Nanobody design against a phage head vertex assembly chaperone

The target is a head vertex assembly chaperone from an unclassified Caudoviricetes phage, possibly just one domain of it.

Target sequence: MNLETFEETIHDQLTRLGGEVVSTVKPETRGYTVKLSVDSDMYDVTKFYTESDVATYSPQLVRAQVTNLYKALCQKVLDRNVGEGVLCLM

Starting nanobody: QVQLQESGGGLVQAGGSLRLSCAASGTISSILVSGWYRQAPGKEREFVATINSRGRTAYADSVKGRFTISRDNAKNTVYLQMNSLKPEDTAVYYCAVRVSSKNLDAYWGQGTQVTVSS

Structure prediction before any mutation:
Amino acid sequence: MNLETFEETIHDQLTRLGGEVVSTVKPETRGYTVKLSVDSDMYDVTKFYTESDVATYSPQLVRAQVTNLYKALCQKVLDRNVGEGVLCLM
Amino acid sequence: QVQLQESGGGLVQAGGSLRLSCAASGTISSILVSGWYRQAPGKEREFVATINSRGRTAYADSVKGRFTISRDNAKNTVYLQMNSLKPEDTAVYYCAVRVSSKNLDAYWGQGTQVTVSS
């Protein structure tokens, strides 16, 4: 997919998952770093995508990867701050 | 283990209101966040609203200003007040909770049908 569709796919998936999670897509030398974060970047997770990954991956695959990153982020919040800012359900 | 039972769904005309209830039983002291998701036919399940153990809430943009999540700790019940209902709100509504556990287990109710006719 092109970069615009890739970014829209990530944003749309996070909107469906809830929890006020913010995404950024940062260009790097050989691809893109996707970061999911909450609480003004107090907690984050990242995944690197090569230019080939973005070009060849289906939206369905990217949505599944974003869901896994979201779960990892929620676990990180729960491990560090049980019962406070947790809004993740999925 | 947590068991969830939704109620309050039904058929309502556009512009109407419904109040959904989700009664929780079992190990309820471990519940960190509760909420509502919905699934329309042929669509993926989507976020509606959450409330955590400290009362912090979040809403999907499509329902802000119309839906209100609340809870009654004495009854171990979470509510979704749905006002100004639209045909696009038609879905099965699921209550969900996430518990403090090694695997961050999520528990889901069986769902309650909400149908909004024009």

Numbering is sequential along each chain, with no antibody scheme applied. The site combines the target's largely hydrophobic C-terminal loop, Val82 to Met90, with helical residues such as Arg16, Leu17 and Leu78 and the acidic loop residues Glu20 and Asp39. Every structure here, and every rise or fall in binding, is a computational estimate rather than a measurement. All changes are in the nanobody, and each mutant is made from and compared with the current lead, initially the starting sequence.

Gly35Tyr replaces a CDR1 glycine that grazes target Leu89. It may render the binder less potent than the current lead. No reliable pose emerges, probably because a ring cannot fit where there was no side chain.

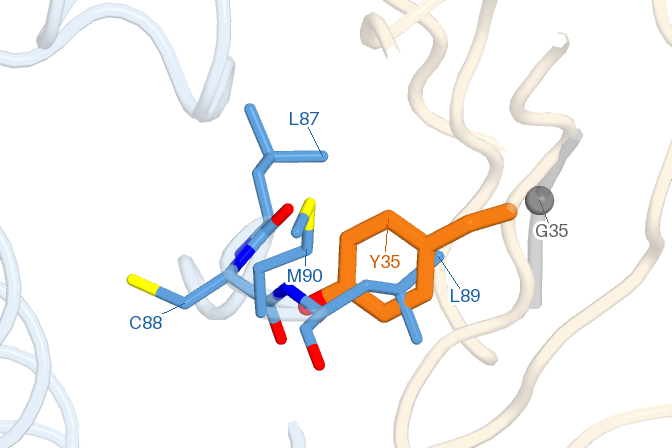
Gly35Tyr overlaid on the lead's pose by target Leu87 to Met90, with the old residue gray, the new one orange and the target blue. In every panel, a dashed line is a polar contact in that particular model; the text follows the consensus of the predictions, so the two can differ.

Ser34Asp alters the adjacent serine, also in light contact with target Leu89. Placed in the current lead, it shifts predicted binding unfavorably. The pose becomes uncertain, perhaps because a charge is poorly tolerated near this hydrophobic residue.

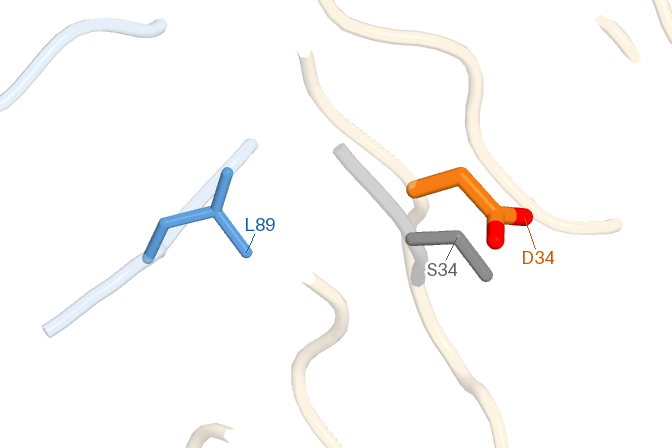
Ser34Asp beside target Leu89.

Ser34Ala + Ala58Ser changes the same serine and a CDR2 alanine resting against target Glu20. The pair greatly strengthens predicted binding and becomes the current lead. Ala34 still grazes target Leu89, Ser58 adds a hydrogen bond to target Glu20, and binder Arg98 reaches target Leu78. Both side chains seem suited to their neighbors, though their contributions cannot be separated.

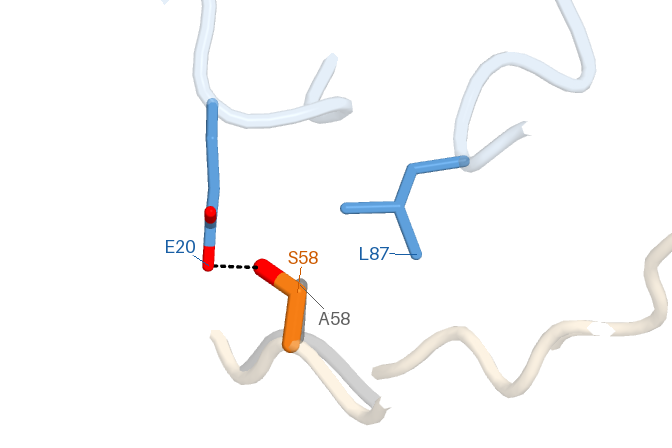
Ala58Ser with target Glu20 and Leu87.

Arg56Trp + Ser58His + Arg98Phe replaces that new serine, a CDR2 arginine salt-bridged to target Glu20 and Asp39, and a CDR3 arginine hydrogen-bonded to the target backbone from Cys88 to Met90. The predicted consequence is much weaker binding. The complex cannot be modelled with confidence, plausibly because these rings cannot reproduce the polar network.

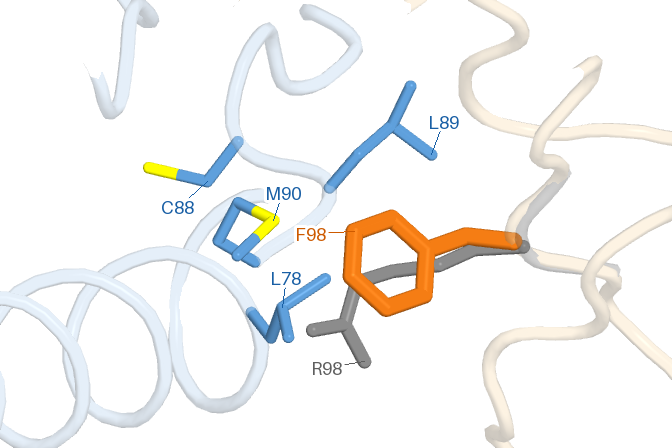
Arg98Phe overlaid on the lead's pose by target Leu78, Cys88, Leu89 and Met90.

Asn52Val + Arg54Leu changes two CDR2 residues, the first lying against target Leu87 and the second salt-bridged to target Glu84. It may render the binder far less potent. No dependable pose results; nonpolar side chains may be poor partners for the acid and backbone of this loop.

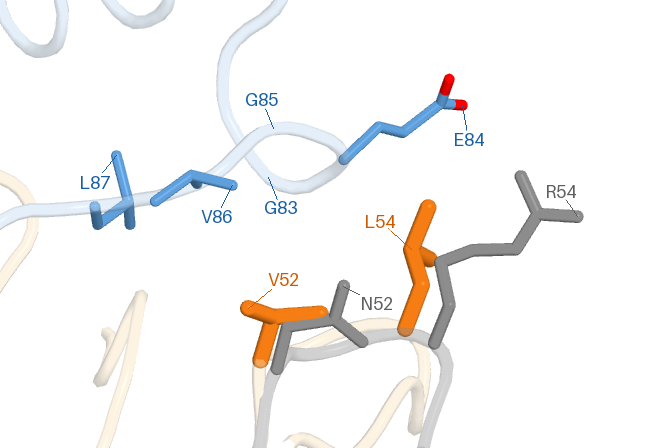
Asn52Val + Arg54Leu along target Gly83 to Leu87.

Ser30Arg + Arg54Thr + Asn103Asp changes the arginine paired with target Glu84, plus CDR1 and CDR3 residues that make no stable contact. These changes shift predicted binding favorably and are carried forward. Arg30 takes over the salt bridge, Thr54 brushes target Gly85, and Asp103 makes no lasting contact. Target Glu84 may be easier to reach from CDR1, but no change is tested alone.

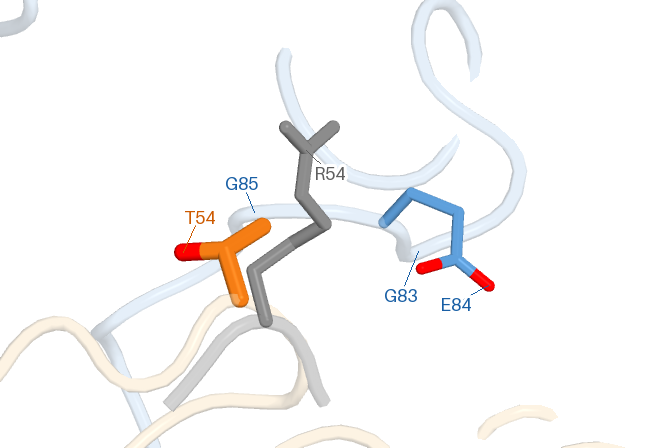
Arg54Thr with target Gly83, Glu84 and Gly85.

Ser53Tyr + Ala96Met + Arg98Met alters a CDR2 serine close to target Glu84 and Gly85, a CDR3 alanine against target Leu89, and the backbone-binding arginine. It sharply weakens predicted binding, leaving no trustworthy pose. Methionine cannot supply arginine's hydrogen bonds, and the other two replacements may crowd the loop.

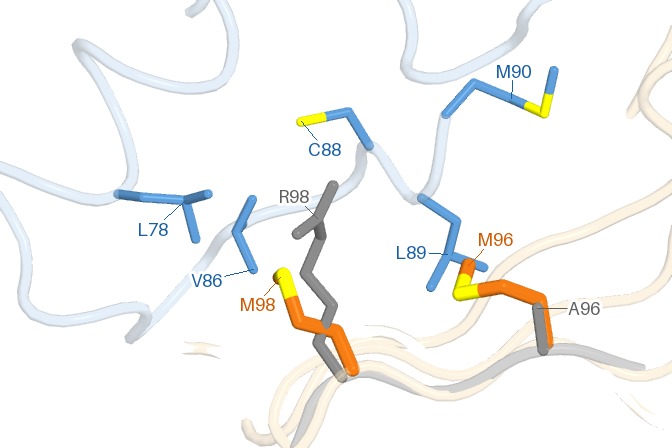
Arg98Met and Ala96Met overlaid on the lead's pose by target Leu78, Val86 and Cys88 to Met90.

Leu32Lys + Thr57Ser changes a CDR1 leucine resting on target Gly83 and a CDR2 threonine skimming target Glu20. The modelled consequence is weaker binding. Ser57 touches the target only lightly and Lys32 holds no contact, while binder Val33, Ala96 and Arg98 lose contacts with the C-terminal loop. Less hydrophobic cover may loosen that loop, despite some packing gained elsewhere.

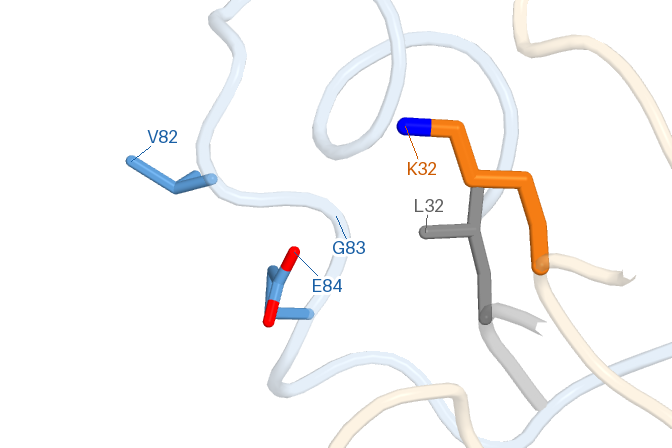
Leu32Lys near target Val82, Gly83 and Glu84.

Arg30Ser + Ala34Ser + Thr54Arg restores the starting residues at positions that now contact target Glu84, Leu89 and Gly85, respectively. It may render the binder much less potent. Ser30 gives up the salt bridge, Arg54 fails to re-form its own, and binder Asn52 leaves target Leu87. Losing the charge pair is a likely contributor, although Ser34 could matter too.

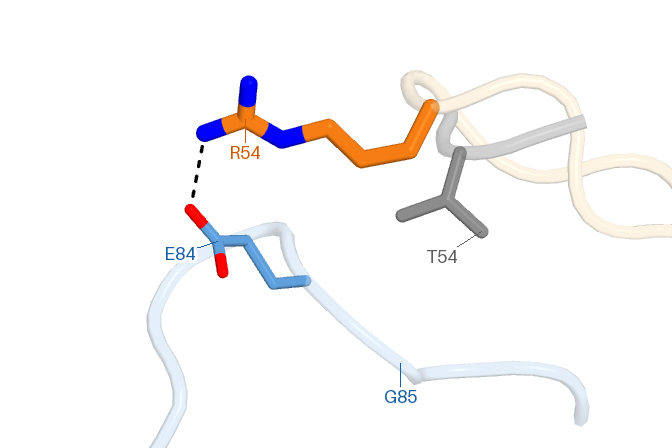
Thr54Arg with target Glu84 and Gly85.

Thr57Ile acts alone on the threonine skimming target Glu20. It shifts predicted binding favorably, and this mutant becomes the current lead. Ile57 makes the same faint contact, and binder Arg98 loses its hydrogen bond to target Leu89, so the contacts do not explain the gain.

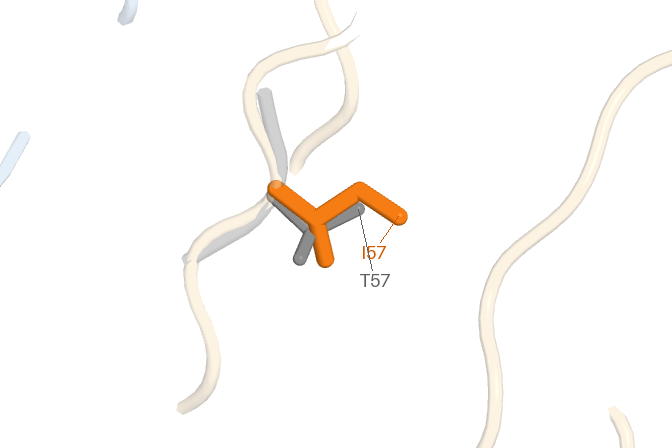
Thr57Ile, with no target residue near enough to be drawn.

Arg56Lys + Val97Arg + Ala106Trp changes the arginine bridging target Glu20 and Asp39 and two CDR3 residues at the edge of target Leu89. It greatly weakens predicted binding, and the pose is unresolved. Lysine keeps the charge but may not span both acids, and the larger CDR3 side chains may not fit.

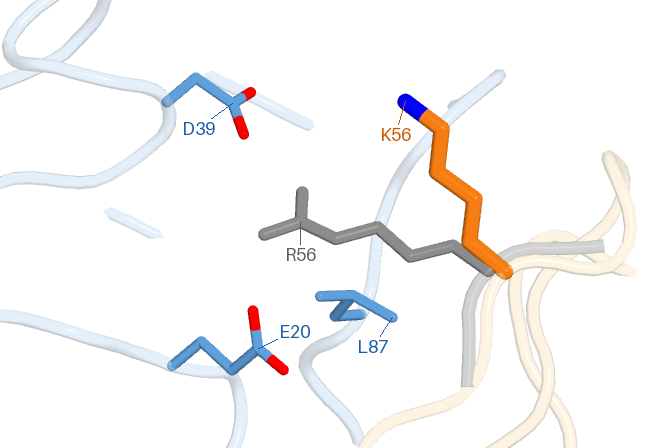
Arg56Lys overlaid on the lead's pose by target Glu20, Asp39 and Leu87.

Ser58Leu replaces the serine hydrogen-bonded to target Glu20. The expected consequence is much weaker binding. Leu58 contacts target Gly19, Glu20 and Leu87, but the hydrogen bond is gone, as is the salt bridge from binder Arg56 to target Asp39. Extra bulk apparently disturbs polar interactions worth more than the added packing.

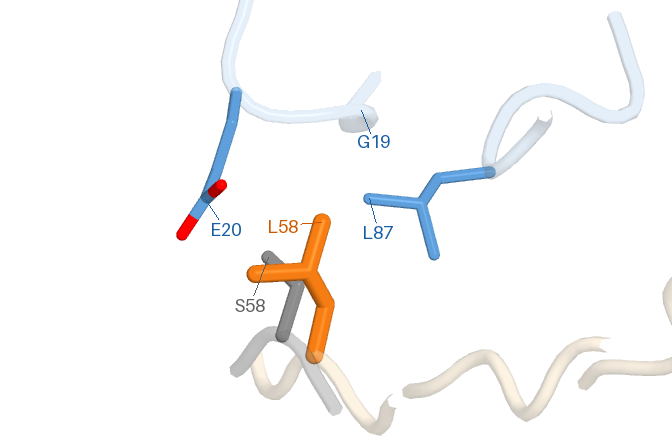
Ser58Leu among target Gly19, Glu20 and Leu87.

Ile57Val + Ala96Lys + Arg98Lys alters the isoleucine near target Glu20 and two residues against target Leu89, of which the arginine also binds the target's Cys88 backbone. It may render the binder far less potent. No convincing pose is found. Lys96 would bring charge to a hydrophobic surface, and Lys98 lacks arginine's broad hydrogen-bonding group.

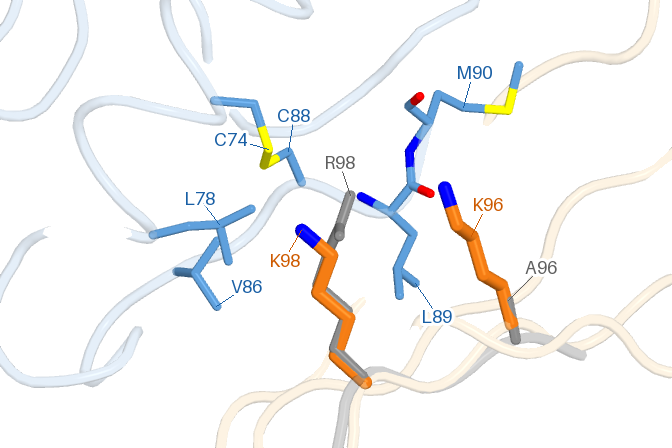
Arg98Lys and Ala96Lys overlaid on the lead's pose by target Cys74, Leu78, Val86 and Cys88 to Met90.

Ile57His changes only the isoleucine in faint contact with target Glu20. It shifts predicted binding unfavorably. His57 keeps that contact, while binder Leu32 leaves target Gly83 and binder Glu46 leaves target Arg16. This position may act indirectly, through the shape of CDR2.

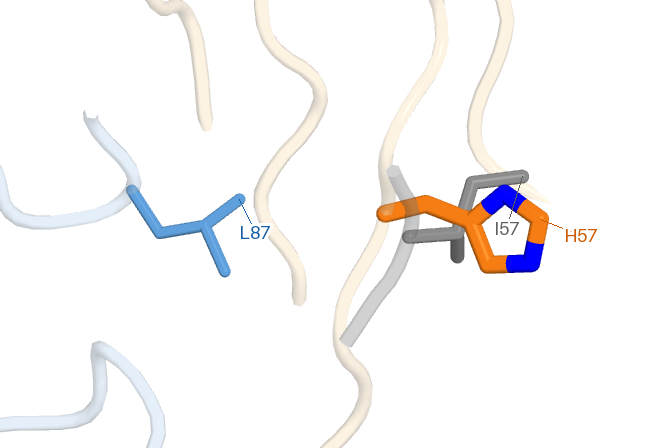
Ile57His near target Leu87.

Arg30Phe + Arg98Gln replaces the arginine paired with target Glu84 and the one touching target Leu78, Cys88 and Leu89. It strongly weakens predicted binding. Phe30 finds no stable partner, Gln98 makes only glancing contacts, and the nanobody shifts, with its Arg56 picking up target Glu84. The two arginines together probably help fix the orientation.

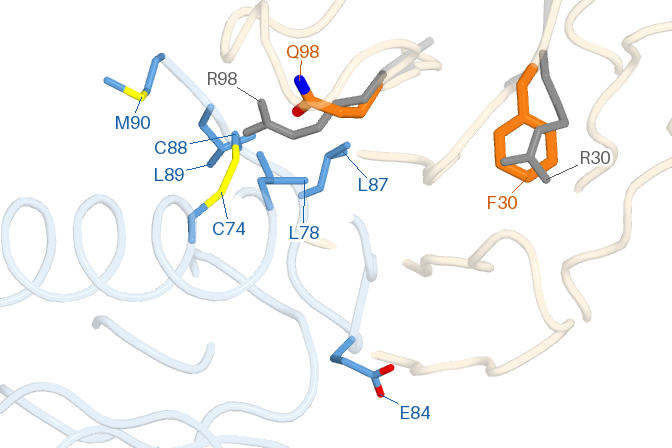
Arg98Gln and Arg30Phe with target Cys74, Leu78, Glu84 and Leu87 to Met90.

Thr50Asn + Asn52Ser + Ser53Lys changes three CDR2 residues. Thr50 grazes target Leu87 and Leu89, Asn52 hydrogen-bonds to the backbone of target Gly85 and Val86, and Ser53 now hydrogen-bonds to target Glu84. The computed consequence is much weaker binding, with no credible pose. Ser52 may be too short to reach the backbone, though either other change could be responsible.

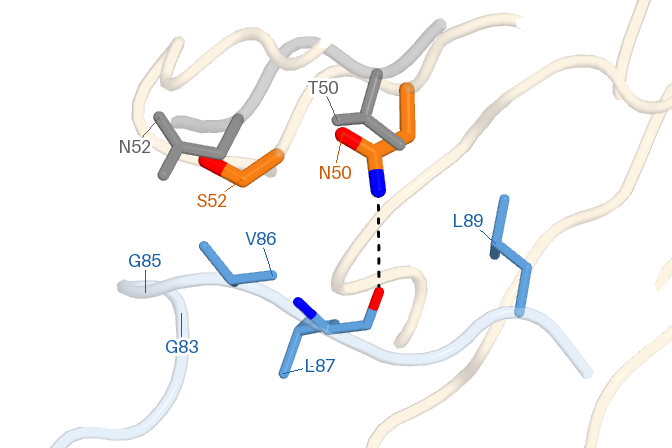
Asn52Ser and Thr50Asn with target Gly83, Gly85, Val86, Leu87 and Leu89.

Val33Leu + Asn52Glu + Ser53Gly alters the same asparagine and serine, plus a CDR1 valine nestled against target Val86, Leu87 and Leu89. It may render the binder far less potent. The pose is again uncertain. Glu52 cannot donate hydrogen bonds to backbone carbonyls, Gly53 has no hydroxyl, and Leu33 may be too large.

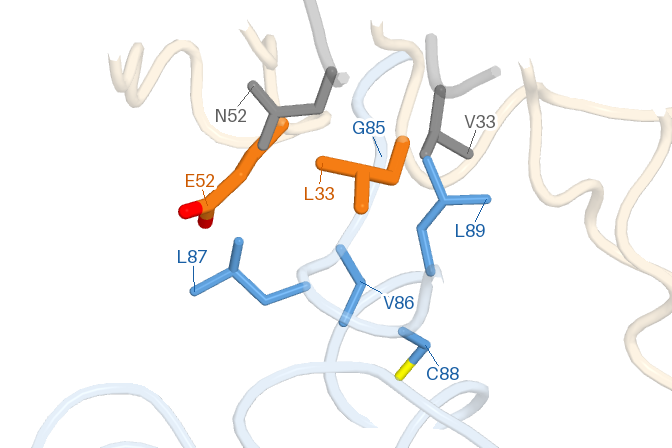
Val33Leu and Asn52Glu along target Gly85 to Leu89.

Leu32Gly + Leu104Ala trims the CDR1 leucine on target Gly83 and a CDR3 leucine against target Leu78 and Val82. The pair shifts predicted binding very unfavorably. Neither small residue stays in contact, and the salt bridge from binder Arg30 to target Glu84 disappears. The leucines probably brace this end of the loop.

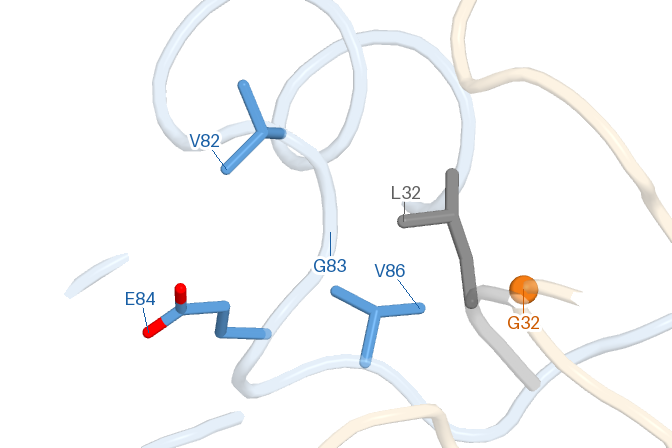
Leu32Gly near target Val82, Gly83, Glu84 and Val86.

Ser53Lys, this time alone, replaces the serine hydrogen-bonded to target Glu84. It greatly weakens predicted binding. Lys53 forms no salt bridge and merely brushes target Gly83, while binder Leu32, Val33 and Tyr37 lose packing against the loop, despite new contacts elsewhere. A long side chain seems not to fit here, even with a complementary charge.

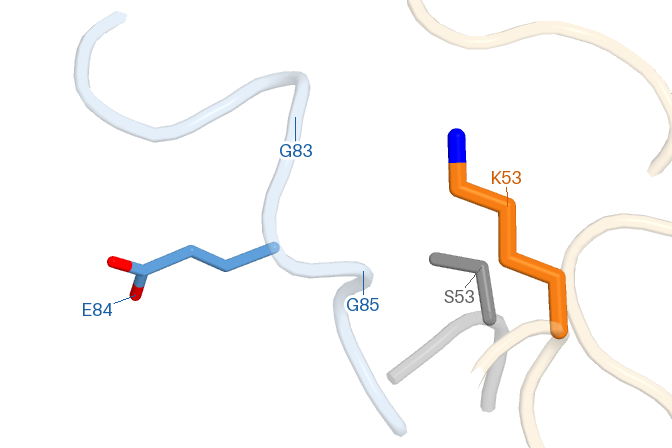
Ser53Lys with target Gly83, Glu84 and Gly85.

The best design overall carries Ser30Arg + Ser34Ala + Arg54Thr + Thr57Ile + Ala58Ser + Asn103Asp. It has a confidently modelled interface and is predicted to bind far better than the starting nanobody.

Final sequence: QVQLQESGGGLVQAGGSLRLSCAASGTISRILVAGWYRQAPGKEREFVATINSTGRISYADSVKGRFTISRDNAKNTVYLQMNSLKPEDTAVYYCAVRVSSKDLDAYWGQGTQVTVSS

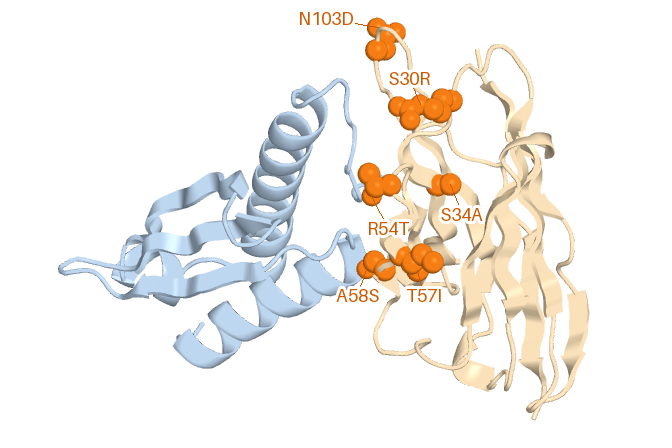
The final complex, with the target pale blue, the binder pale orange and the changed side chains as orange spheres.

The predictions favor a binder that covers the target's C-terminal loop with hydrophobic side chains and secures it with well-placed polar ones. Binder Leu32, Val33, Ala96 and Leu104 supply the cover, while Asn52 and Arg98 hydrogen-bond to the loop's backbone. The target's acids each favor an arginine paired with a small hydroxyl residue: binder Arg30 and Ser53 for Glu84, and binder Arg56 and Ser58 for Glu20, with Arg56 also reaching Asp39. Isoleucine is preferred at binder position 57, for unclear reasons. The binder's framework residues Tyr37, Glu44, Glu46, Phe47 and Trp108 contact target Arg16 to Gly18 and the C-terminus, but their importance is untested.

The predictions disfavor bulk at binder positions 35, 53 and 58, negative charge at 34, and trimming both bracing leucines. Every mutant replacing binder Asn52, Arg56 or Arg98 also fares much worse, although always alongside other changes, so these residues look best left in place.